Student: How does a nanobody grip an exposed sheet where acidic side chains lie between hydrophobic patches? The target is a DUF2283 domain-containing protein from Bacillota.

Target sequence: MGRRIEFDDDVKIGYVYIVNKKYKYKIDETEELEVNPFLNVDIDKNGIIIGIELFEEEALGLKEILNNKKRMFIESPEGYSFRMSQEEVRSKFVFRGLRFCFSNVGYKGLIGIDIIVPENYPAKYIL

Starting binder: EVQLVESGGGLVQPGGSLRLSCAASGFTISSHFMSWVRQAPGKGLEWIGRINIRGIIFYNPSLQSLVTISRDNSKNTLYLQMNSLRAEDTATYYCARRFRYFPLGFYYWGQGTTVTVSS

Tutor: Covering those patches displaces water from nearby carboxylates, which then need other partners. All structures and outcomes here come from computed predictions of the interface, with no affinities measured. Each round is compared with the working design, the best so far.

Student: What do I53K in CDR2 and G105E in CDR3 do together?

Tutor: Predicted binding is improved, and both are kept. Binder Ile53 rests against target Glu32 and makes a backbone hydrogen bond to it, whereas Lys53 forms a salt bridge with neighboring Glu31. Position 105 has no lasting target contact before or after. The new charge pair is a plausible cause, but neither mutation is tested alone.

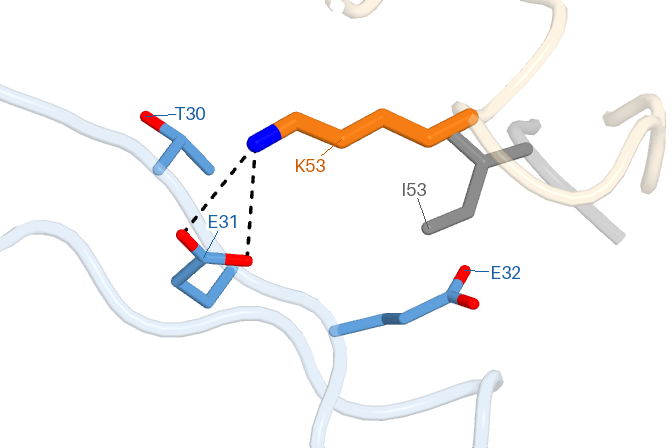
I53K beside target Thr30, Glu31 and Glu32, with the old side chain gray, the new one orange and target residues blue. Throughout, dashed lines are the polar contacts of just the one model drawn; the discussion ignores those that don't recur across predictions.

Student: What about Y107D in CDR3?

Tutor: Computed binding goes up, so it joins the working design. Neither tyrosine nor aspartate here touches the target consistently, and the contacts leave the gain unexplained.

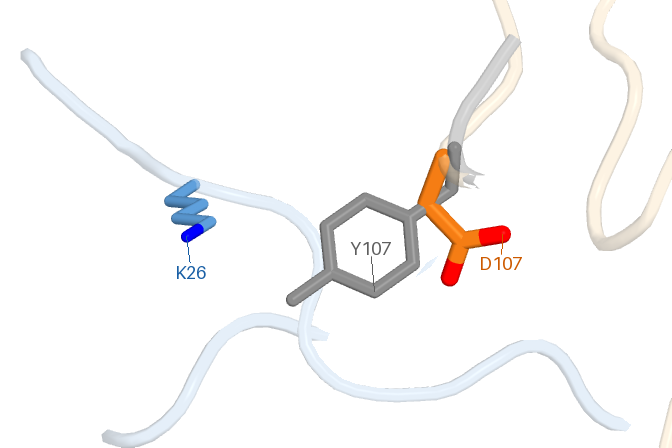
Y107D, shown with target Lys26.

Student: And R100E, in the same loop?

Tutor: It is predicted to weaken binding and is dropped. Binder Arg100 lies against target Ile27 and forms a salt bridge with Asp42. Glutamate instead pairs with target Lys26, with the binder in a different pose. Repulsion from Asp42 may drive that rearrangement.

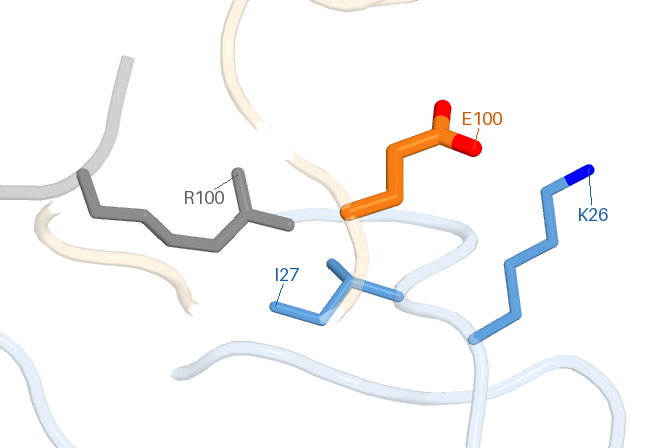
R100E near target Lys26 and Ile27, with the old binder laid onto the new pose.

Student: How does F33W in CDR1 fare with F102P in CDR3?

Tutor: Computed binding goes down sharply, and neither stays. Binder Trp33 keeps the old ring's contacts, reaches target Phe55 and adds a hydrogen bond to Asn40. But binder Phe102 spans target Glu6, Phe7, Asp8, Ile13 and Tyr15, while proline reaches only Ile13. Losing that aromatic cover probably dominates, though the pairing prevents a firm attribution.

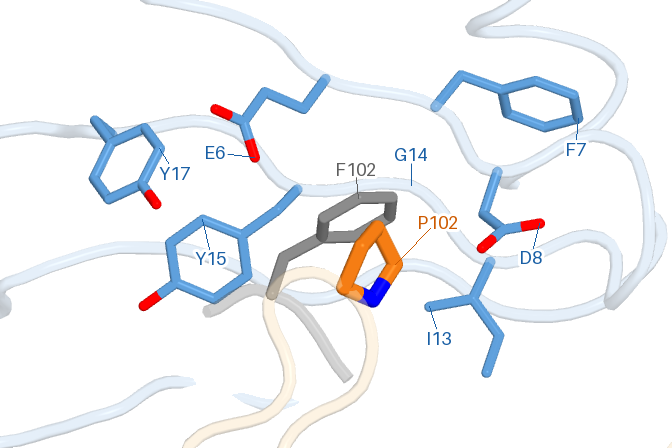
F102P against target Glu6, Phe7, Asp8, Ile13 and Tyr15.

Student: What happens with F58Y in CDR2?

Tutor: Predicted binding is reduced, so the binder keeps Phe58, which sits against target Phe38, Phe55 and Glu56. Tyrosine retains the aromatic neighbors and hydrogen bonds to the backbone of target Pro37, but loses Glu56. The new bond may not repay the cost of stripping water from the hydroxyl.

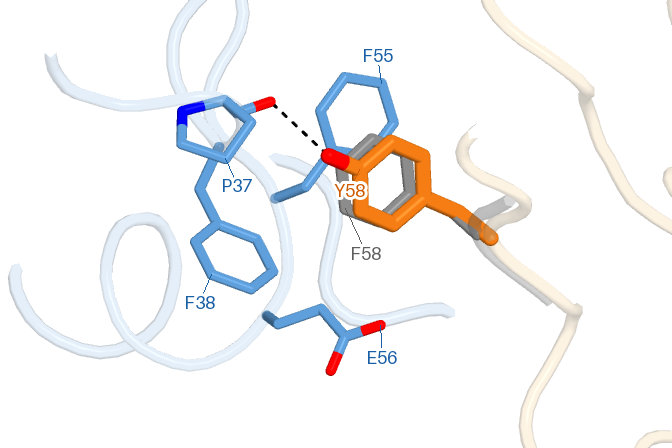
F58Y among target Pro37, Phe38, Phe55 and Glu56.

Student: Suppose F33L is combined with R54H in CDR2?

Tutor: The pair is predicted to weaken binding and is set aside. Leucine gives up binder Phe33's contacts with target Thr30, Glu32 and Asn40. Histidine still touches target Glu32, but lacks binder Arg54's salt bridge to it and its hydrogen bond to the target's Leu33 backbone. Either loss could matter.

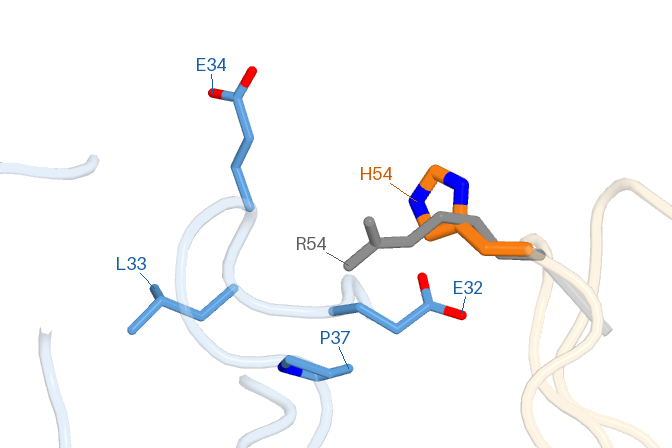
R54H alongside target Glu32, Leu33, Glu34 and Pro37.

Student: What does F58S do?

Tutor: Predicted binding is greatly reduced, and Phe58 stays. Serine hydrogen bonds to target Glu56 but leaves Phe38 and Phe55 without their partner ring. A small polar group seems a poor substitute for that hydrophobic contact.

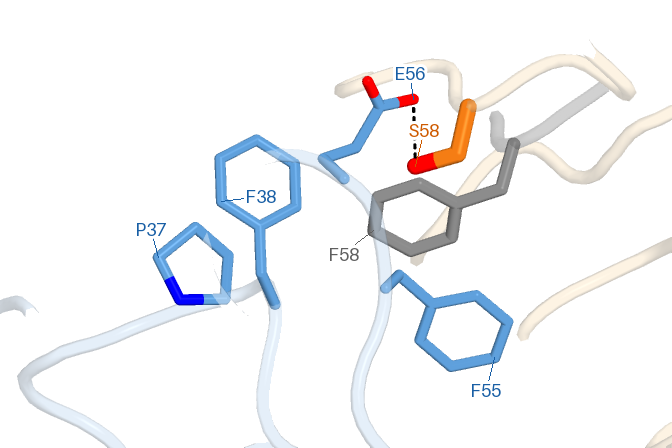
F58S with target Pro37, Phe38, Phe55 and Glu56.

Student: And I56T in CDR2?

Tutor: It is predicted to strengthen binding and is carried forward. Isoleucine leans on target Pro37, while threonine hydrogen bonds to target Glu32. Binder Asn52 also gains a bond to target Asn40, and binder Pro103 meets target Tyr15, although binder Phe33 and Trp47 lose some packing. The hydroxyl appears to suit this polar part of the sheet.

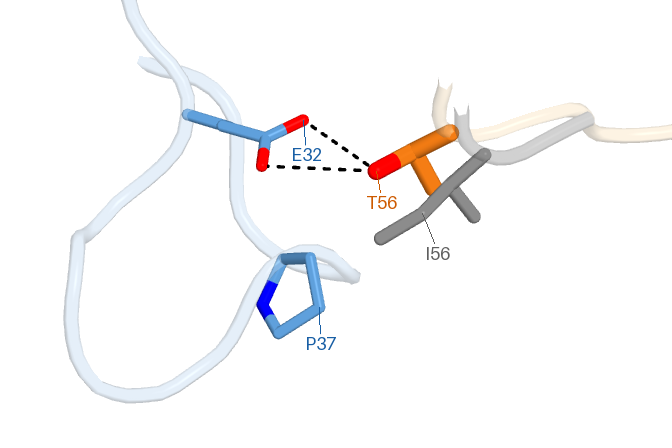
I56T near target Glu32 and Pro37.

Student: How does F58K compare with that working design?

Tutor: Computed binding goes down steeply, so it is discarded. Lysine forms a salt bridge with target Glu32 and a hydrogen bond to the Pro37 backbone, but abandons Phe38 and Phe55. The bond from binder Asn52 to target Asn40 also disappears. Even on an acidic target, a charge pair apparently cannot replace this ring.

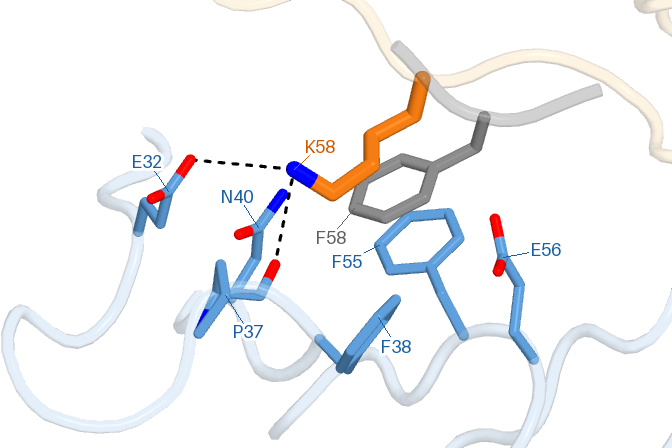
F58K amid target Glu32, Pro37, Phe38, Asn40 and Phe55.

Student: What about F33H with R100N?

Tutor: Predicted binding is essentially unchanged, and the working design stands. Histidine touches target Thr30 as phenylalanine does. Binder Arg100 by now has salt bridges to target Asp42 and Glu53, a hydrogen bond to Thr30 and contact with Ile27. Asparagine offers just a hydrogen bond to Asp42. That may suffice, or histidine may compensate; this round cannot separate the two.

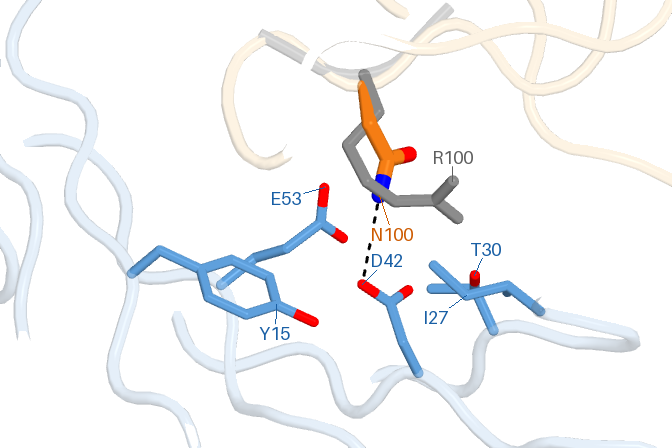
R100N facing target Ile27, Thr30, Asp42 and Glu53.

Student: And F33H with R100E?

Tutor: This pair is predicted to weaken binding greatly, and neither is kept. Binder His33 adds a hydrogen bond to target Thr30, but the pose changes, with Glu100 leaving target Asp42 and Glu53 for Lys26 and the Ile27 backbone. The previous round also has His33, which points to glutamate as the problem.

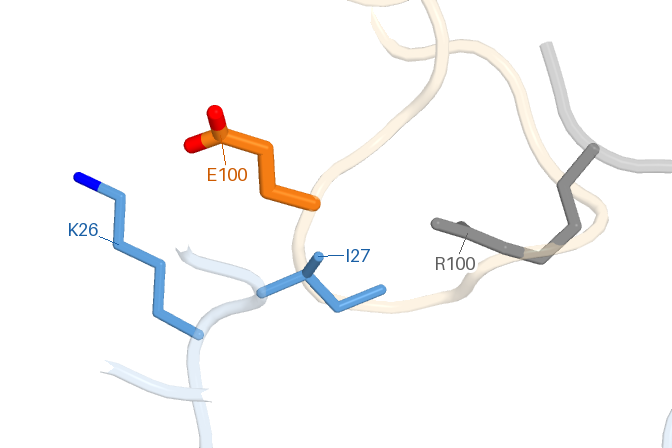
R100E beside target Lys26 and Ile27, with the old binder superimposed on the new pose.

Student: What does R100S do alone?

Tutor: Predicted binding is much reduced, so arginine remains. Serine holds none of its contacts, and extra packing by binder Phe33 and Trp47 does not make up for that. It is probably too short to reach target Asp42.

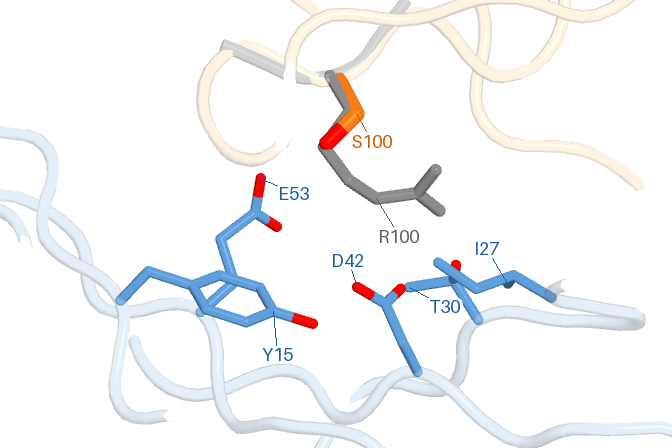
R100S with target Ile27, Thr30, Asp42 and Glu53.

Student: How about F58W together with F102N?

Tutor: Computed binding goes far down, and both are rejected. Binder Trp58 keeps target Phe55 and bonds to Asn40, but loses Phe38. Binder Asn102 leaves the patch around target Ile13 and only grazes Tyr17 and Tyr25. The pose shifts, and binder Lys53 loses its salt bridge. With both aromatic sites disturbed, the blame cannot be divided.

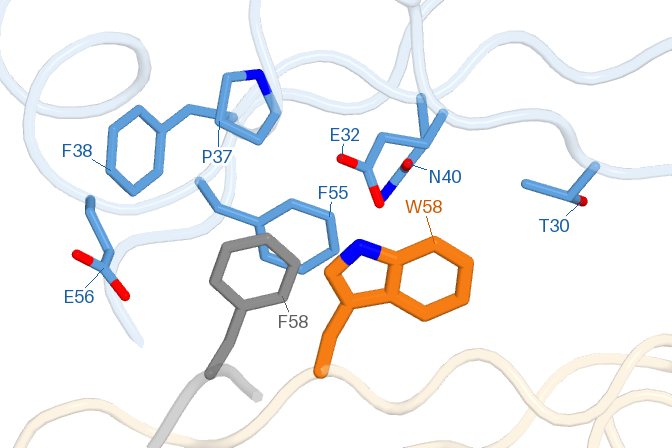
F58W near target Phe38, Asn40 and Phe55.

Student: What comes of R100I?

Tutor: It is predicted to weaken binding severely and is not adopted. Isoleucine preserves the contact with target Ile27 but cannot bond to Thr30, Asp42 or Glu53. Hydrophobic contact alone seems insufficient here.

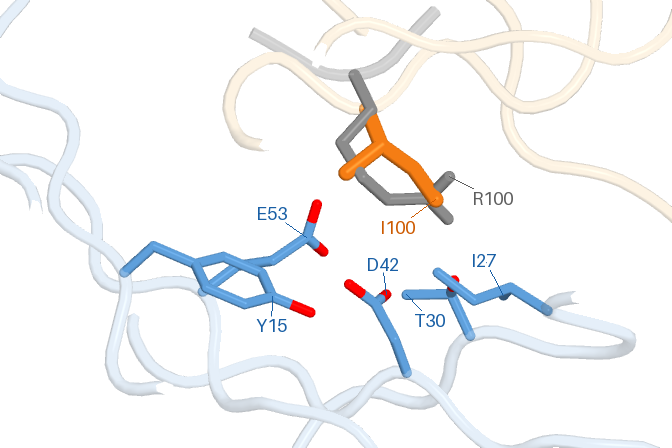
R100I opposite target Ile27, Thr30, Asp42 and Glu53.

Student: And R98L in CDR3?

Tutor: Predicted binding is sharply reduced, so the binder keeps Arg98, which hydrogen bonds to the backbone of target Ile27 and Asp28. A leucine side chain cannot make such bonds, but this variant has no reliable modelled placement, so the explanation is tentative.

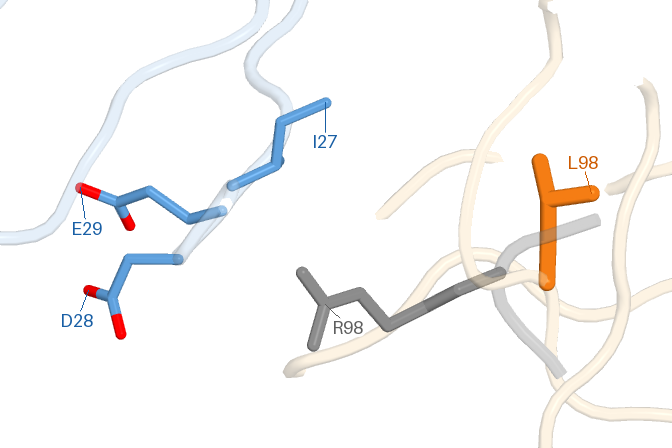
R98L by target Ile27, Asp28 and Glu29.

Student: Which design is best overall?

Tutor: The one carrying I53K, I56T, G105E and Y107D. Its predicted binding is greatly improved over the start, and its interface is modelled with confidence.

Final binder: EVQLVESGGGLVQPGGSLRLSCAASGFTISSHFMSWVRQAPGKGLEWIGRINKRGTIFYNPSLQSLVTISRDNSKNTLYLQMNSLRAEDTATYYCARRFRYFPLEFDYWGQGTTVTVSS

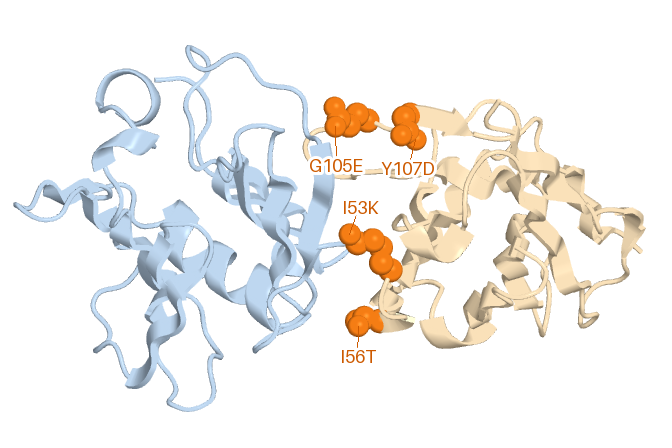
The final complex, with the target pale blue, the binder pale orange and side chains that differ from the start as orange spheres.

Student: So what does this target want from a binder?

Tutor: The predictions favor phenylalanine at binder position 58, against target Phe38 and Phe55, and probably at 102, over target Ile13 and Tyr15. Binder Trp47 and Tyr101 cover target Val11 and Ile13, and binder Arg50 pairs with target Glu53, though none of these is varied.

Around those rings, they favor positive charges and hydrogen bond donors: binder Arg98 for the exposed backbone, Arg100 for target Asp42 and Glu53, and Thr56 for target Glu32. Paired mutations also support binder Lys53 and Arg54, and show Asn100 tolerated alongside His33. Aspartate is preferred to tyrosine at binder position 107, for no visible reason.

They disfavor replacing either binder Phe58 or Phe102, putting leucine at 98, and putting glutamate, serine or isoleucine at 100. In these models, a new polar bond is no bargain when it costs the aromatic contacts.